Biochemist: The target is a GST N-terminal domain-containing protein from Flustrina: MAESKDKLVYFNLRARAEATRMLYKVAEKEFVDHRFGSSDEFQNMKPALPFGQVPILETDHGMLSQSNVIARYVAKKLGLVGNDLWEEALHDTVVEASQDCVNTYAVPNIYSWKVFKSTPAPENASELLEAAKNKWVKVLNYVESIATGRGKKYIIGGYAWACGMLVVCCNAILQSRMS

The starting design is a 94-residue minibinder: GKDEVRALAERAKRFLRRAIGEGKAARFVRRIDEKAGLIETSPAAFLFALLLILLYALDFIEREEYLEELQDLAMDVVILLGKEGLRERREANQ

Backbone model:
């Protein structure tokens, strides 16, 4: 029976909600996965949203906004952010570096050109795509170095959130290549 | 469990051969096989390595349907990684 459960509100898409959904699945914790049935449903809710945006998470404490904040909150609540302050900081580093890769190189230059088709290809398109790839590889190398340096046994509760966020950020890179 | 982890590893190897061809896949498959000993001592450590190998392979995947399949596979790996990691953590605390 569902009682006082968290309610995640988003579109019927993976995108910005998927890392949070993954965390509940890993912890085997029930939640309400509310997916809009229509654009009208979102538009009717929009004036009540802190920033006019989704995802949001409804909790006993109130409404929480911003997808990465929601994922971090859920990960901490479910014990999935690591065992100490340093491990938590390493998780945040991976999340921020992944998001920076997407935001700095892929989104502002590649999405408007390749995905939305709202601008022509920039003259340096090949250079921009290569730079985005190189930054993504640096993130992967960093994650691998942390894992190697920590030795024989991983405390996976501490890496589950960062791993989910890596896959979410990978999706943004995948979308940039599809057009 | 370990059987699920082995099954997921085999699924990943089949995916790579199909998505990028046996020639290009060989080095990634070899890396997975080199890590397979971890399954016996830490399934979570193996799954973490598997995830990284799949993400490194991203550059070699060109077709949209395979990119979507990679995302599905990677998320399945992350979910099992989290579950195995929690189990290992609980066992270590007993």
């Amino acid at each position: 029976m569902a009682e006082s459960k968290d309610k995640l509100v988003y579109f019927n898409l993976r995108a910005r909600a998927e890392a949070t959904r993954m965390l509940y699945k890993v912890a085997e914790k029930e939640f309400v996965d509310h997916r809009f049935g229509s654009s009208d449903e979102f538009q009717n809710m929009k004036p009540a949203l802190p920033f006019g945006q989704v995802p949001i998470l409804e909790t006993d404490h109130g409404m929480l906004s911003q997808s990465n904040v929601i994922a971090r909150y859920v990960a901490k609540k479910l014990g999935l952010v690591g065992n100490d302050l340093w491990e938590e900081a390493l998780h945040d580093t991976v999340v921020e570096a992944s998001q920076d890769c997407v935001n700095t190189y892929a989104v502002p230059n590649i999405y408007s050109w390749k995905v939305f088709k709202s601008t022509p290809a920039p003259e340096n398109a090949s250079e921009l795509l290569e730079a985005a790839k190189n930054k993504w590889v640096k993130v992967l190398n960093y994650v691998e170095s942390i894992a190697t340096g920590r030795g024989k046994k991983y405390i996976i509760g501490g890496y589950a959130w960062a791993c989910g966020m890596l896959v979410v950020c990978c999706n943004a890179i995948l979308q940039s290549r599809m057009s | 469990g370990k059987d699920e982890v082995r099954a997921l590893a085999e699924r990943a190897k089949r995916f790579l051969r199909r998505a990028i061809g046996e020639g290009k896949a060989a080095r990634f498959v070899r890396r997975i096989d080199e890590k397979a000993g971890l399954i016996e001592t830490s399934p979570a450590a193996f799954l973490f390595a598997l995830l990284l190998i799949l993400l490194y392979a991203l550059d070699f995947i060109e077709r949209e349907e395979y990119l979507e399949e990679l995302q599905d596979l990677a998320m399945d790996v992350v979910i099992l990684l989290g579950k195995e990691g929690l189990r290992e953590r609980r066992e270590a605390n007993q």

Where do they meet?

Structural biologist: Every structure and binding effect here is predicted, and none is measured. Binder helices 3 and 4 cover a largely hydrophobic patch that includes target Met22, Leu140, Val143, Cys163, Val167, Cys170 and Leu174. Around it lie the target's charged Arg14, Glu28, Lys133, Glu144 and Arg177.

Biochemist: What does Glu62Pro do in the binder's loop between those helices?

Structural biologist: Glu62 only grazes target Arg177. The mutant is level with the start in silico, so the start remains the running best. Proline makes the same glancing contact, suggesting that this side chain contributes little.

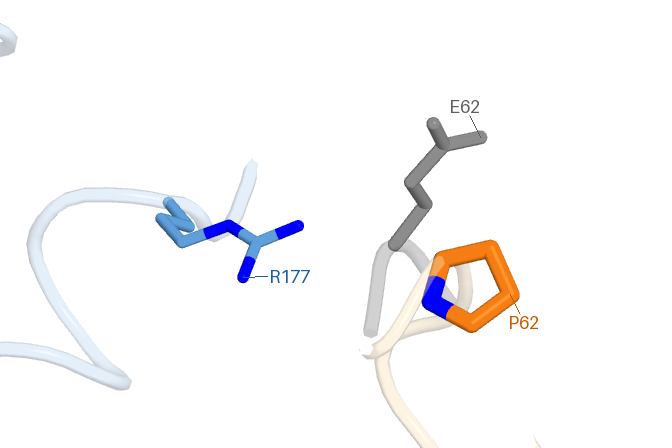
Glu62Pro beside target Arg177, with the old side chain gray, the new one orange and the target blue. Dashes in these pictures mark polar contacts in a single prediction; some don't hold up in repeat predictions, and the text doesn't count them.

Biochemist: And Arg89Leu, in helix 4?

Structural biologist: Arg89 hydrogen-bonds to the backbone of target Gly79. Predicted performance is essentially unchanged, and arginine stays. Leucine rests against target Ile156 instead, perhaps trading one modest contact for another.

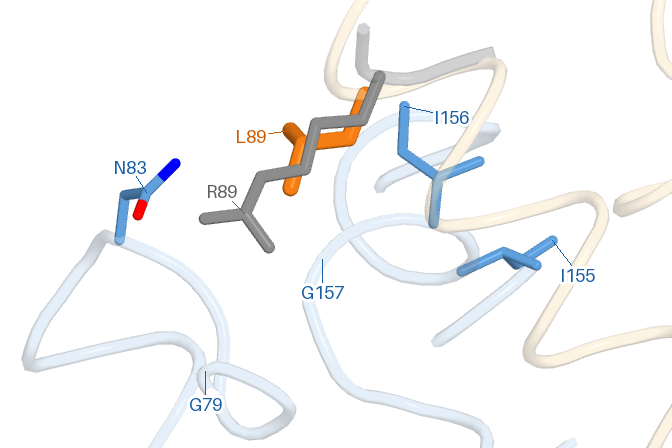
Arg89Leu with target Gly79, Asn83 and Ile156.

Biochemist: How about Ala45Val together with Leu86Tyr?

Structural biologist: Ala45, in helix 3, has no lasting target contact, while Leu86, in helix 4, lies against target Leu80. The pair underperforms the start in silico. Valine brushes target Tyr154 and tyrosine still meets Leu80, so the contacts explain little, and neither replacement can be singled out.

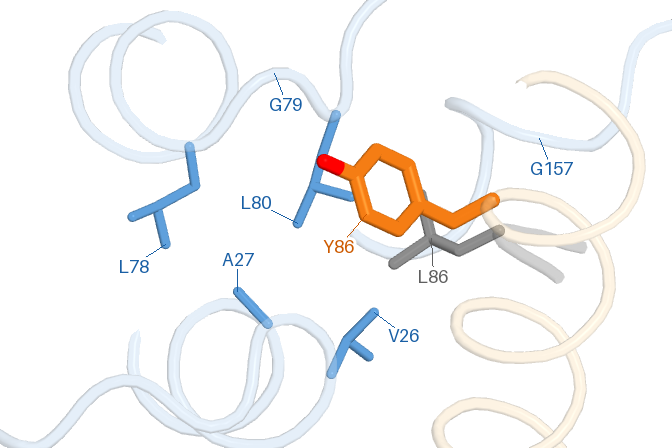
Leu86Tyr with target Val26, Ala27 and Leu80.

Biochemist: What happens with Ile61Val in the loop?

Structural biologist: The backbone of Ile61 hydrogen-bonds to target Arg177. This mutant ties with the start computationally and is set aside. Valine lacks that bond and only skims target Met178, while binder Glu64 loses its contact with Met178. Those interactions appear dispensable here.

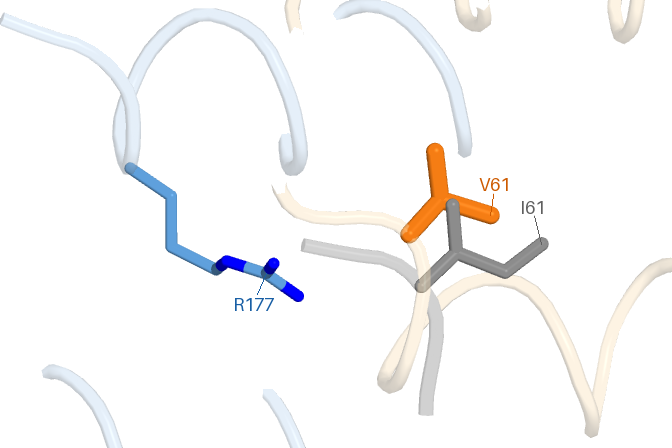
Ile61Val beside target Arg177.

Biochemist: And Ile79Ala?

Structural biologist: Ile79, in helix 4, leans on target Lys25. In silico, the mutant underperforms the start. Alanine scarcely reaches target Val26, and the salt bridge from binder Lys83 to target Glu28 disappears. The larger side chain probably helps seat this stretch of helix.

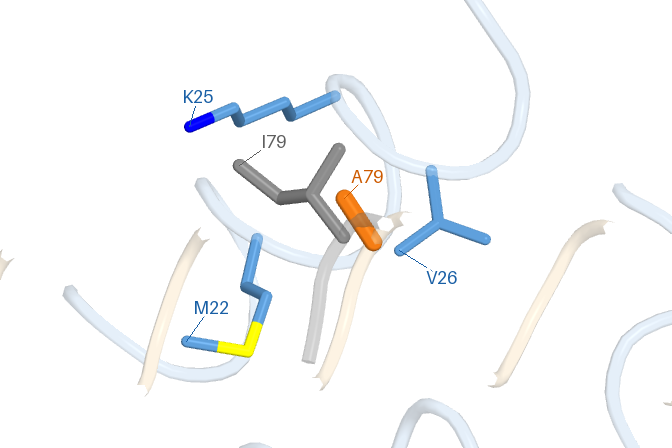
Ile79Ala with target Met22, Lys25 and Val26.

Biochemist: What about Tyr56Ser with Leu58Asp, both in helix 3?

Structural biologist: Tyr56 touches target Leu140 and hydrogen-bonds to Asn141 and Glu144, while Leu58 contacts target Cys170 and Leu174. The prediction is about even, so the start stays. Serine makes no stable contact, but aspartate keeps Leu174, forms a salt bridge with target Lys133 and bonds through its backbone to Arg177. Gains at one position may offset losses at the other.

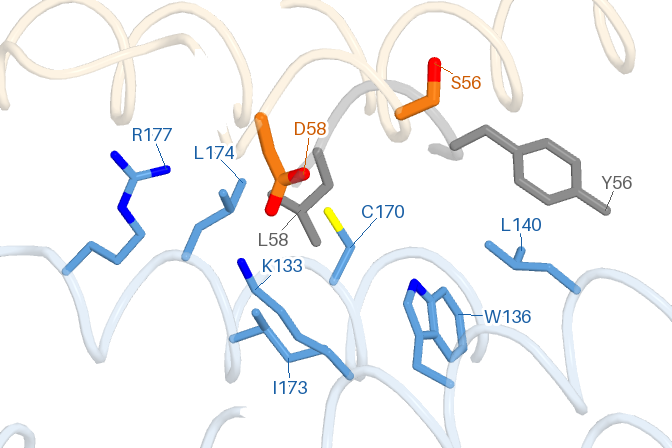
Leu58Asp and Tyr56Ser with target Lys133, Leu140, Leu174 and Arg177.

Biochemist: And Tyr56Arg on its own?

Structural biologist: It replaces the same tyrosine facing target Leu140, Asn141 and Glu144. This mutant outperforms the start in silico and becomes the running best. Arginine preserves the Leu140 contact and a hydrogen bond to Asn141, and makes a salt bridge with Glu144. Its long stem probably substitutes for the ring while its positive tip complements the acid.

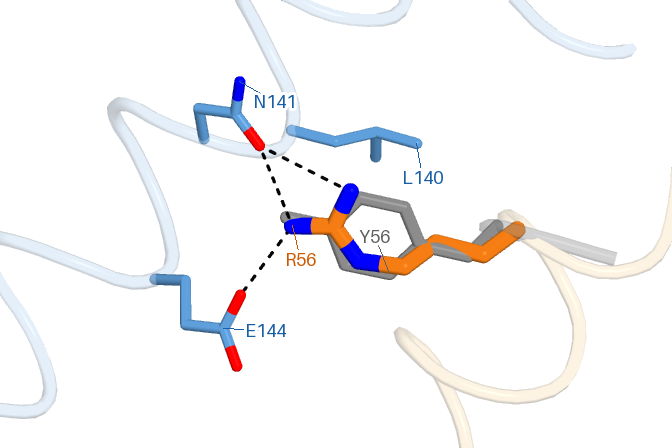
Tyr56Arg with target Leu140, Asn141 and Glu144.

Biochemist: From there, what do Arg56Val and Gln71Glu do?

Structural biologist: Arg56 has the contacts just described. Gln71, in helix 4, hydrogen-bonds to target Arg14 and touches Asn171 and Leu174. Together the replacements underperform the running best in silico. Valine loses hold of the target, and although Glu71 pairs with Arg14, binder Glu68 gives up its own bridge to that residue. Losing Arg56 is a plausible cause, though it is not isolated.

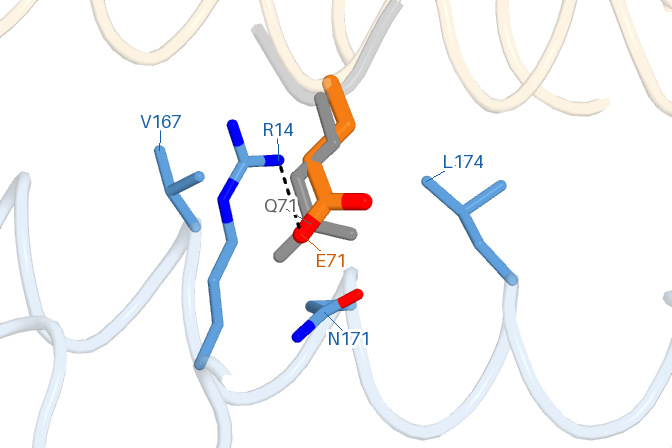
Gln71Glu with target Arg14, Asn171 and Leu174.

Biochemist: How does Leu52Tyr fare?

Structural biologist: Leu52, a helical turn from binder Arg56, sits against target Glu144. Tyrosine underperforms leucine in silico. It reaches target Leu140 and hydrogen-bonds to Glu144, but the Arg56 salt bridge is lost. The two binder residues may be competing for one partner.

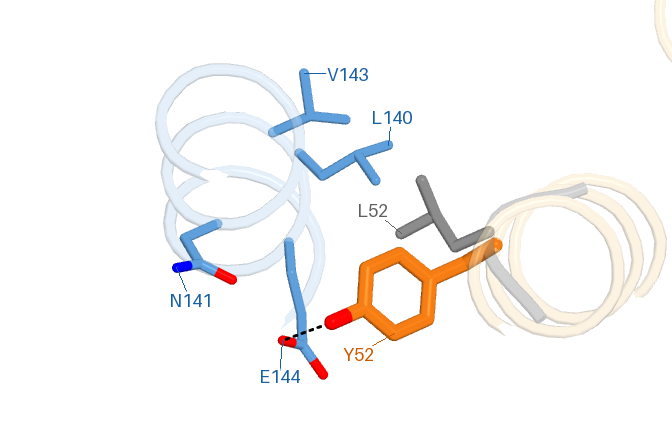
Leu52Tyr with target Leu140, Val143 and Glu144.

Biochemist: And Asp59Ser with Lys83Ser?

Structural biologist: Asp59, in helix 3, forms a salt bridge with target Lys133. Lys83, in helix 4, forms one with target Glu28 and touches Val26. In silico this combination underperforms the running best. The serines hardly reach Lys133 and Val26, both bridges vanish, and the binder shifts on the target. One or both charge pairs likely help position it.

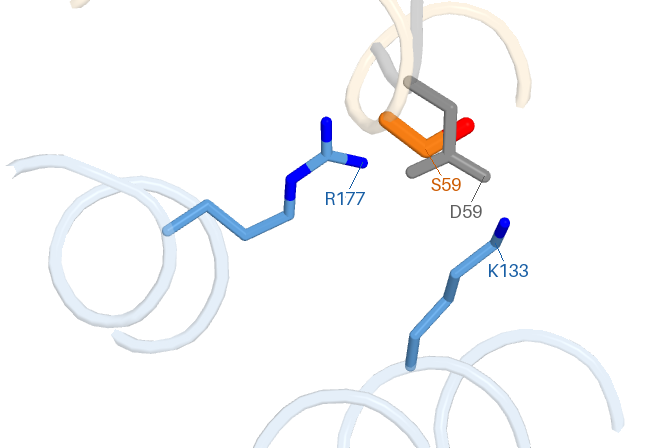
Asp59Ser with target Lys133 and Arg177.

Biochemist: What of Lys83Tyr with Gly85Leu?

Structural biologist: Lys83 again meets target Val26 and Glu28, and nearby Gly85 just brushes target Ile156. The mutant underperforms the running best in silico. Tyrosine contacts Val26 and Glu28 and bonds to the backbone of target Lys25, while leucine lies against target Ile156 and Gly158. The extra contacts may not repay the lost Glu28 salt bridge, but either replacement could be responsible.

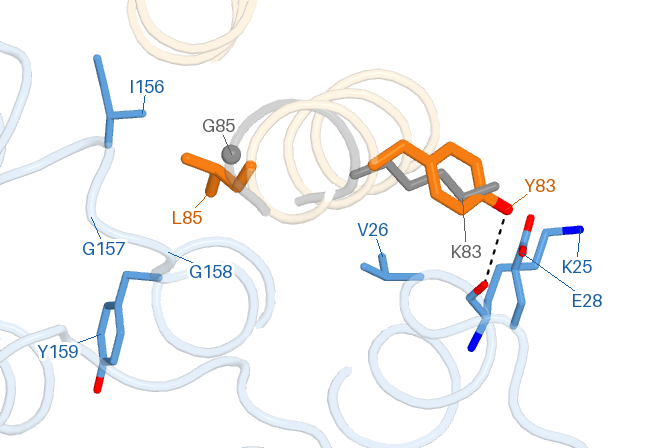
Lys83Tyr and Gly85Leu with target Lys25, Val26, Glu28, Ile156 and Gly158.

Biochemist: And Glu64Asp?

Structural biologist: Glu64, early in helix 4, rests on target Met178. The mutant matches the running best in silico and is not carried forward. Aspartate keeps that contact, so the extra length seems unimportant.

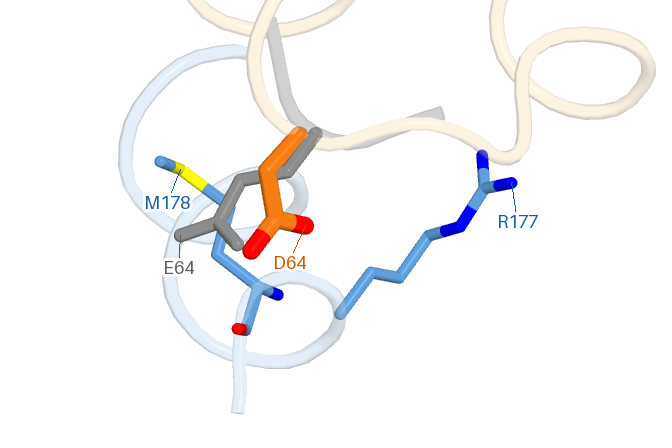
Glu64Asp with target Arg177 and Met178.

Biochemist: What happens with Met75Glu and Leu81Glu, both in helix 4?

Structural biologist: Met75 contacts target Glu18, Met22 and Val167, and Leu81 touches target Cys163. The pair outperforms the running best in silico, and both replacements are kept. Glu75 still meets Met22 and gains a salt bridge to target Arg14, despite sitting near the like-charged Glu18. Glu81 lies along target Gly157 and Gly158, hydrogen-bonding to the latter's backbone. These polar partners may outweigh the lost hydrophobic contacts and a lost bridge between binder Asp59 and target Lys133, but the credit cannot be divided.

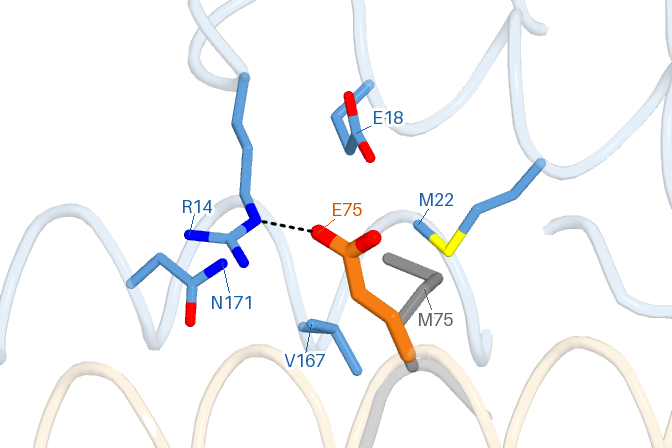
Met75Glu with target Arg14, Glu18, Met22 and Val167.

Biochemist: How about Gln71Asn with Arg89Phe?

Structural biologist: Gln71 touches target Arg14 and Asn171. Arg89 now bonds to the backbone of target Gly158 and lies against Tyr159. This mutant underperforms the new running best in silico. The shorter asparagine retains only Arg14, and phenylalanine moves to target Asn83 and Ile156. Either set of lost contacts could matter.

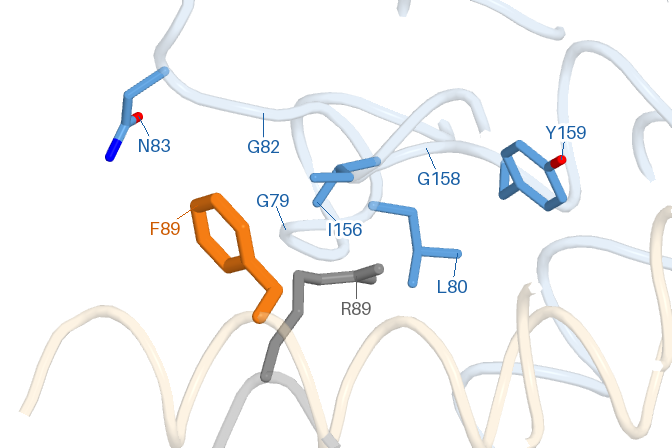
Arg89Phe with target Asn83, Ile156, Gly158 and Tyr159.

Biochemist: And Arg89Phe alone?

Structural biologist: Arg89 starts from the same contacts with target Gly158 and Tyr159. The single replacement also underperforms in silico. Phenylalanine touches target Asn83, but its side chain cannot donate a hydrogen bond. Leucine is tolerated in the starting design, where arginine bonds to target Gly79, so the cost may reflect either arginine's new partners or a poor fit for the ring.

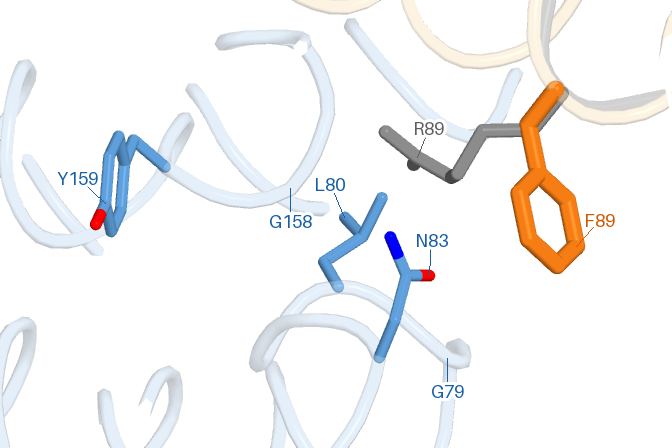
Arg89Phe with target Gly79, Asn83, Gly158 and Tyr159.

Biochemist: What does Leu70Tyr do?

Structural biologist: Leu70, in helix 4, makes only faint contact with target Leu174. In silico, the mutant outperforms the running best and takes its place. Tyrosine settles against target Cys170 and Leu174, while binder Leu55 and Leu58 both gain contact with target Trp136. The larger ring probably fills space that leucine leaves open.

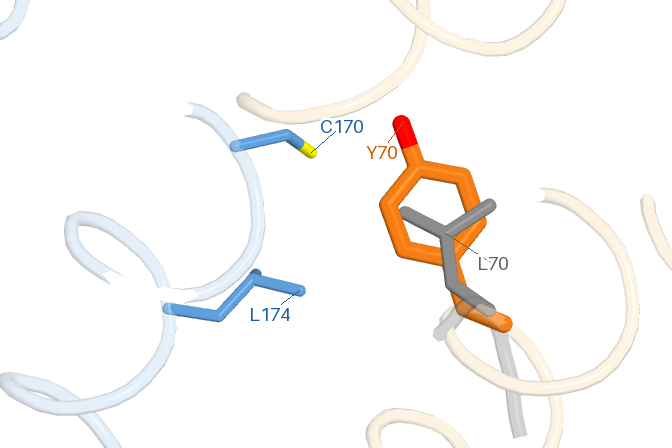
Leu70Tyr with target Cys170 and Leu174.

Biochemist: And Leu58Ala?

Structural biologist: Leu58 now contacts target Trp136, Cys170, Ile173 and Leu174, and its backbone bonds to Arg177. The computed result is about the same, and leucine stays. Alanine merely grazes Cys170, Leu174 and Arg177. The contacts do not explain why so much packing can be spared.

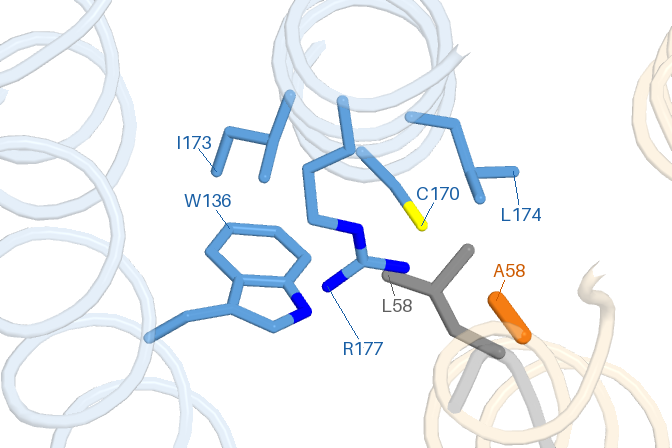
Leu58Ala with target Trp136, Cys170, Ile173, Leu174 and Arg177.

Biochemist: Which design is best overall?

Structural biologist: The one carrying Tyr56Arg, Leu70Tyr, Met75Glu and Leu81Glu. It far outperforms the start in silico, and its interface is predicted with confidence. Its sequence is: GKDEVRALAERAKRFLRRAIGEGKAARFVRRIDEKAGLIETSPAAFLFALLLILLRALDFIEREEYLEEYQDLAEDVVILEGKEGLRERREANQ

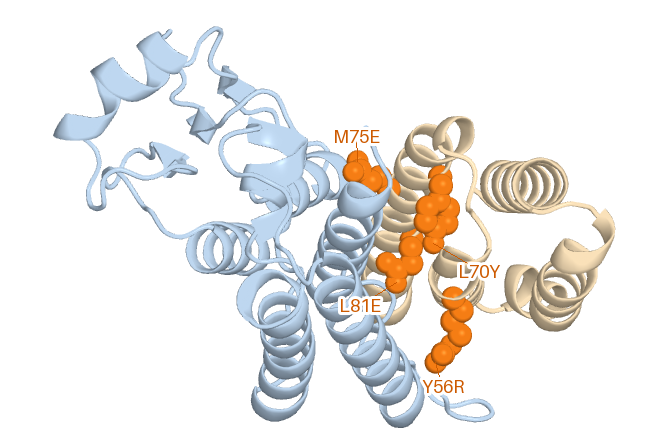
The whole final complex, with the target pale blue, the binder pale orange and the side chains that differ from the start as orange spheres.

Biochemist: So what does this target want from a binder?

Structural biologist: The predictions favor a hydrophobic center edged with matched charges. Binder Phe48, Leu51, Leu55, Ala74 and Val78 cover the center in the model, though no mutant tests them. Beside it, tyrosine is favored over leucine at 70, against target Cys170 and Leu174, and isoleucine over alanine at 79.

At the rim, they favor arginine at 56, facing target Glu144, and glutamates at 75 and 81, as a pair, facing target Arg14 and the Gly158 backbone. With those glutamates present, arginine is preferred to phenylalanine at 89. Binder Asp59, Gln71 and Lys83 also look worth keeping, although that evidence comes only from double replacements. Positions 58, 61, 62 and 64 tolerate the changes tried.

The predictions argue against removing the Asp59 and Lys83 salt bridges together, and against tyrosine at 52, which appears to disturb Arg56. Added bulk seems most useful where it fills open space and leaves neighboring charge pairs intact.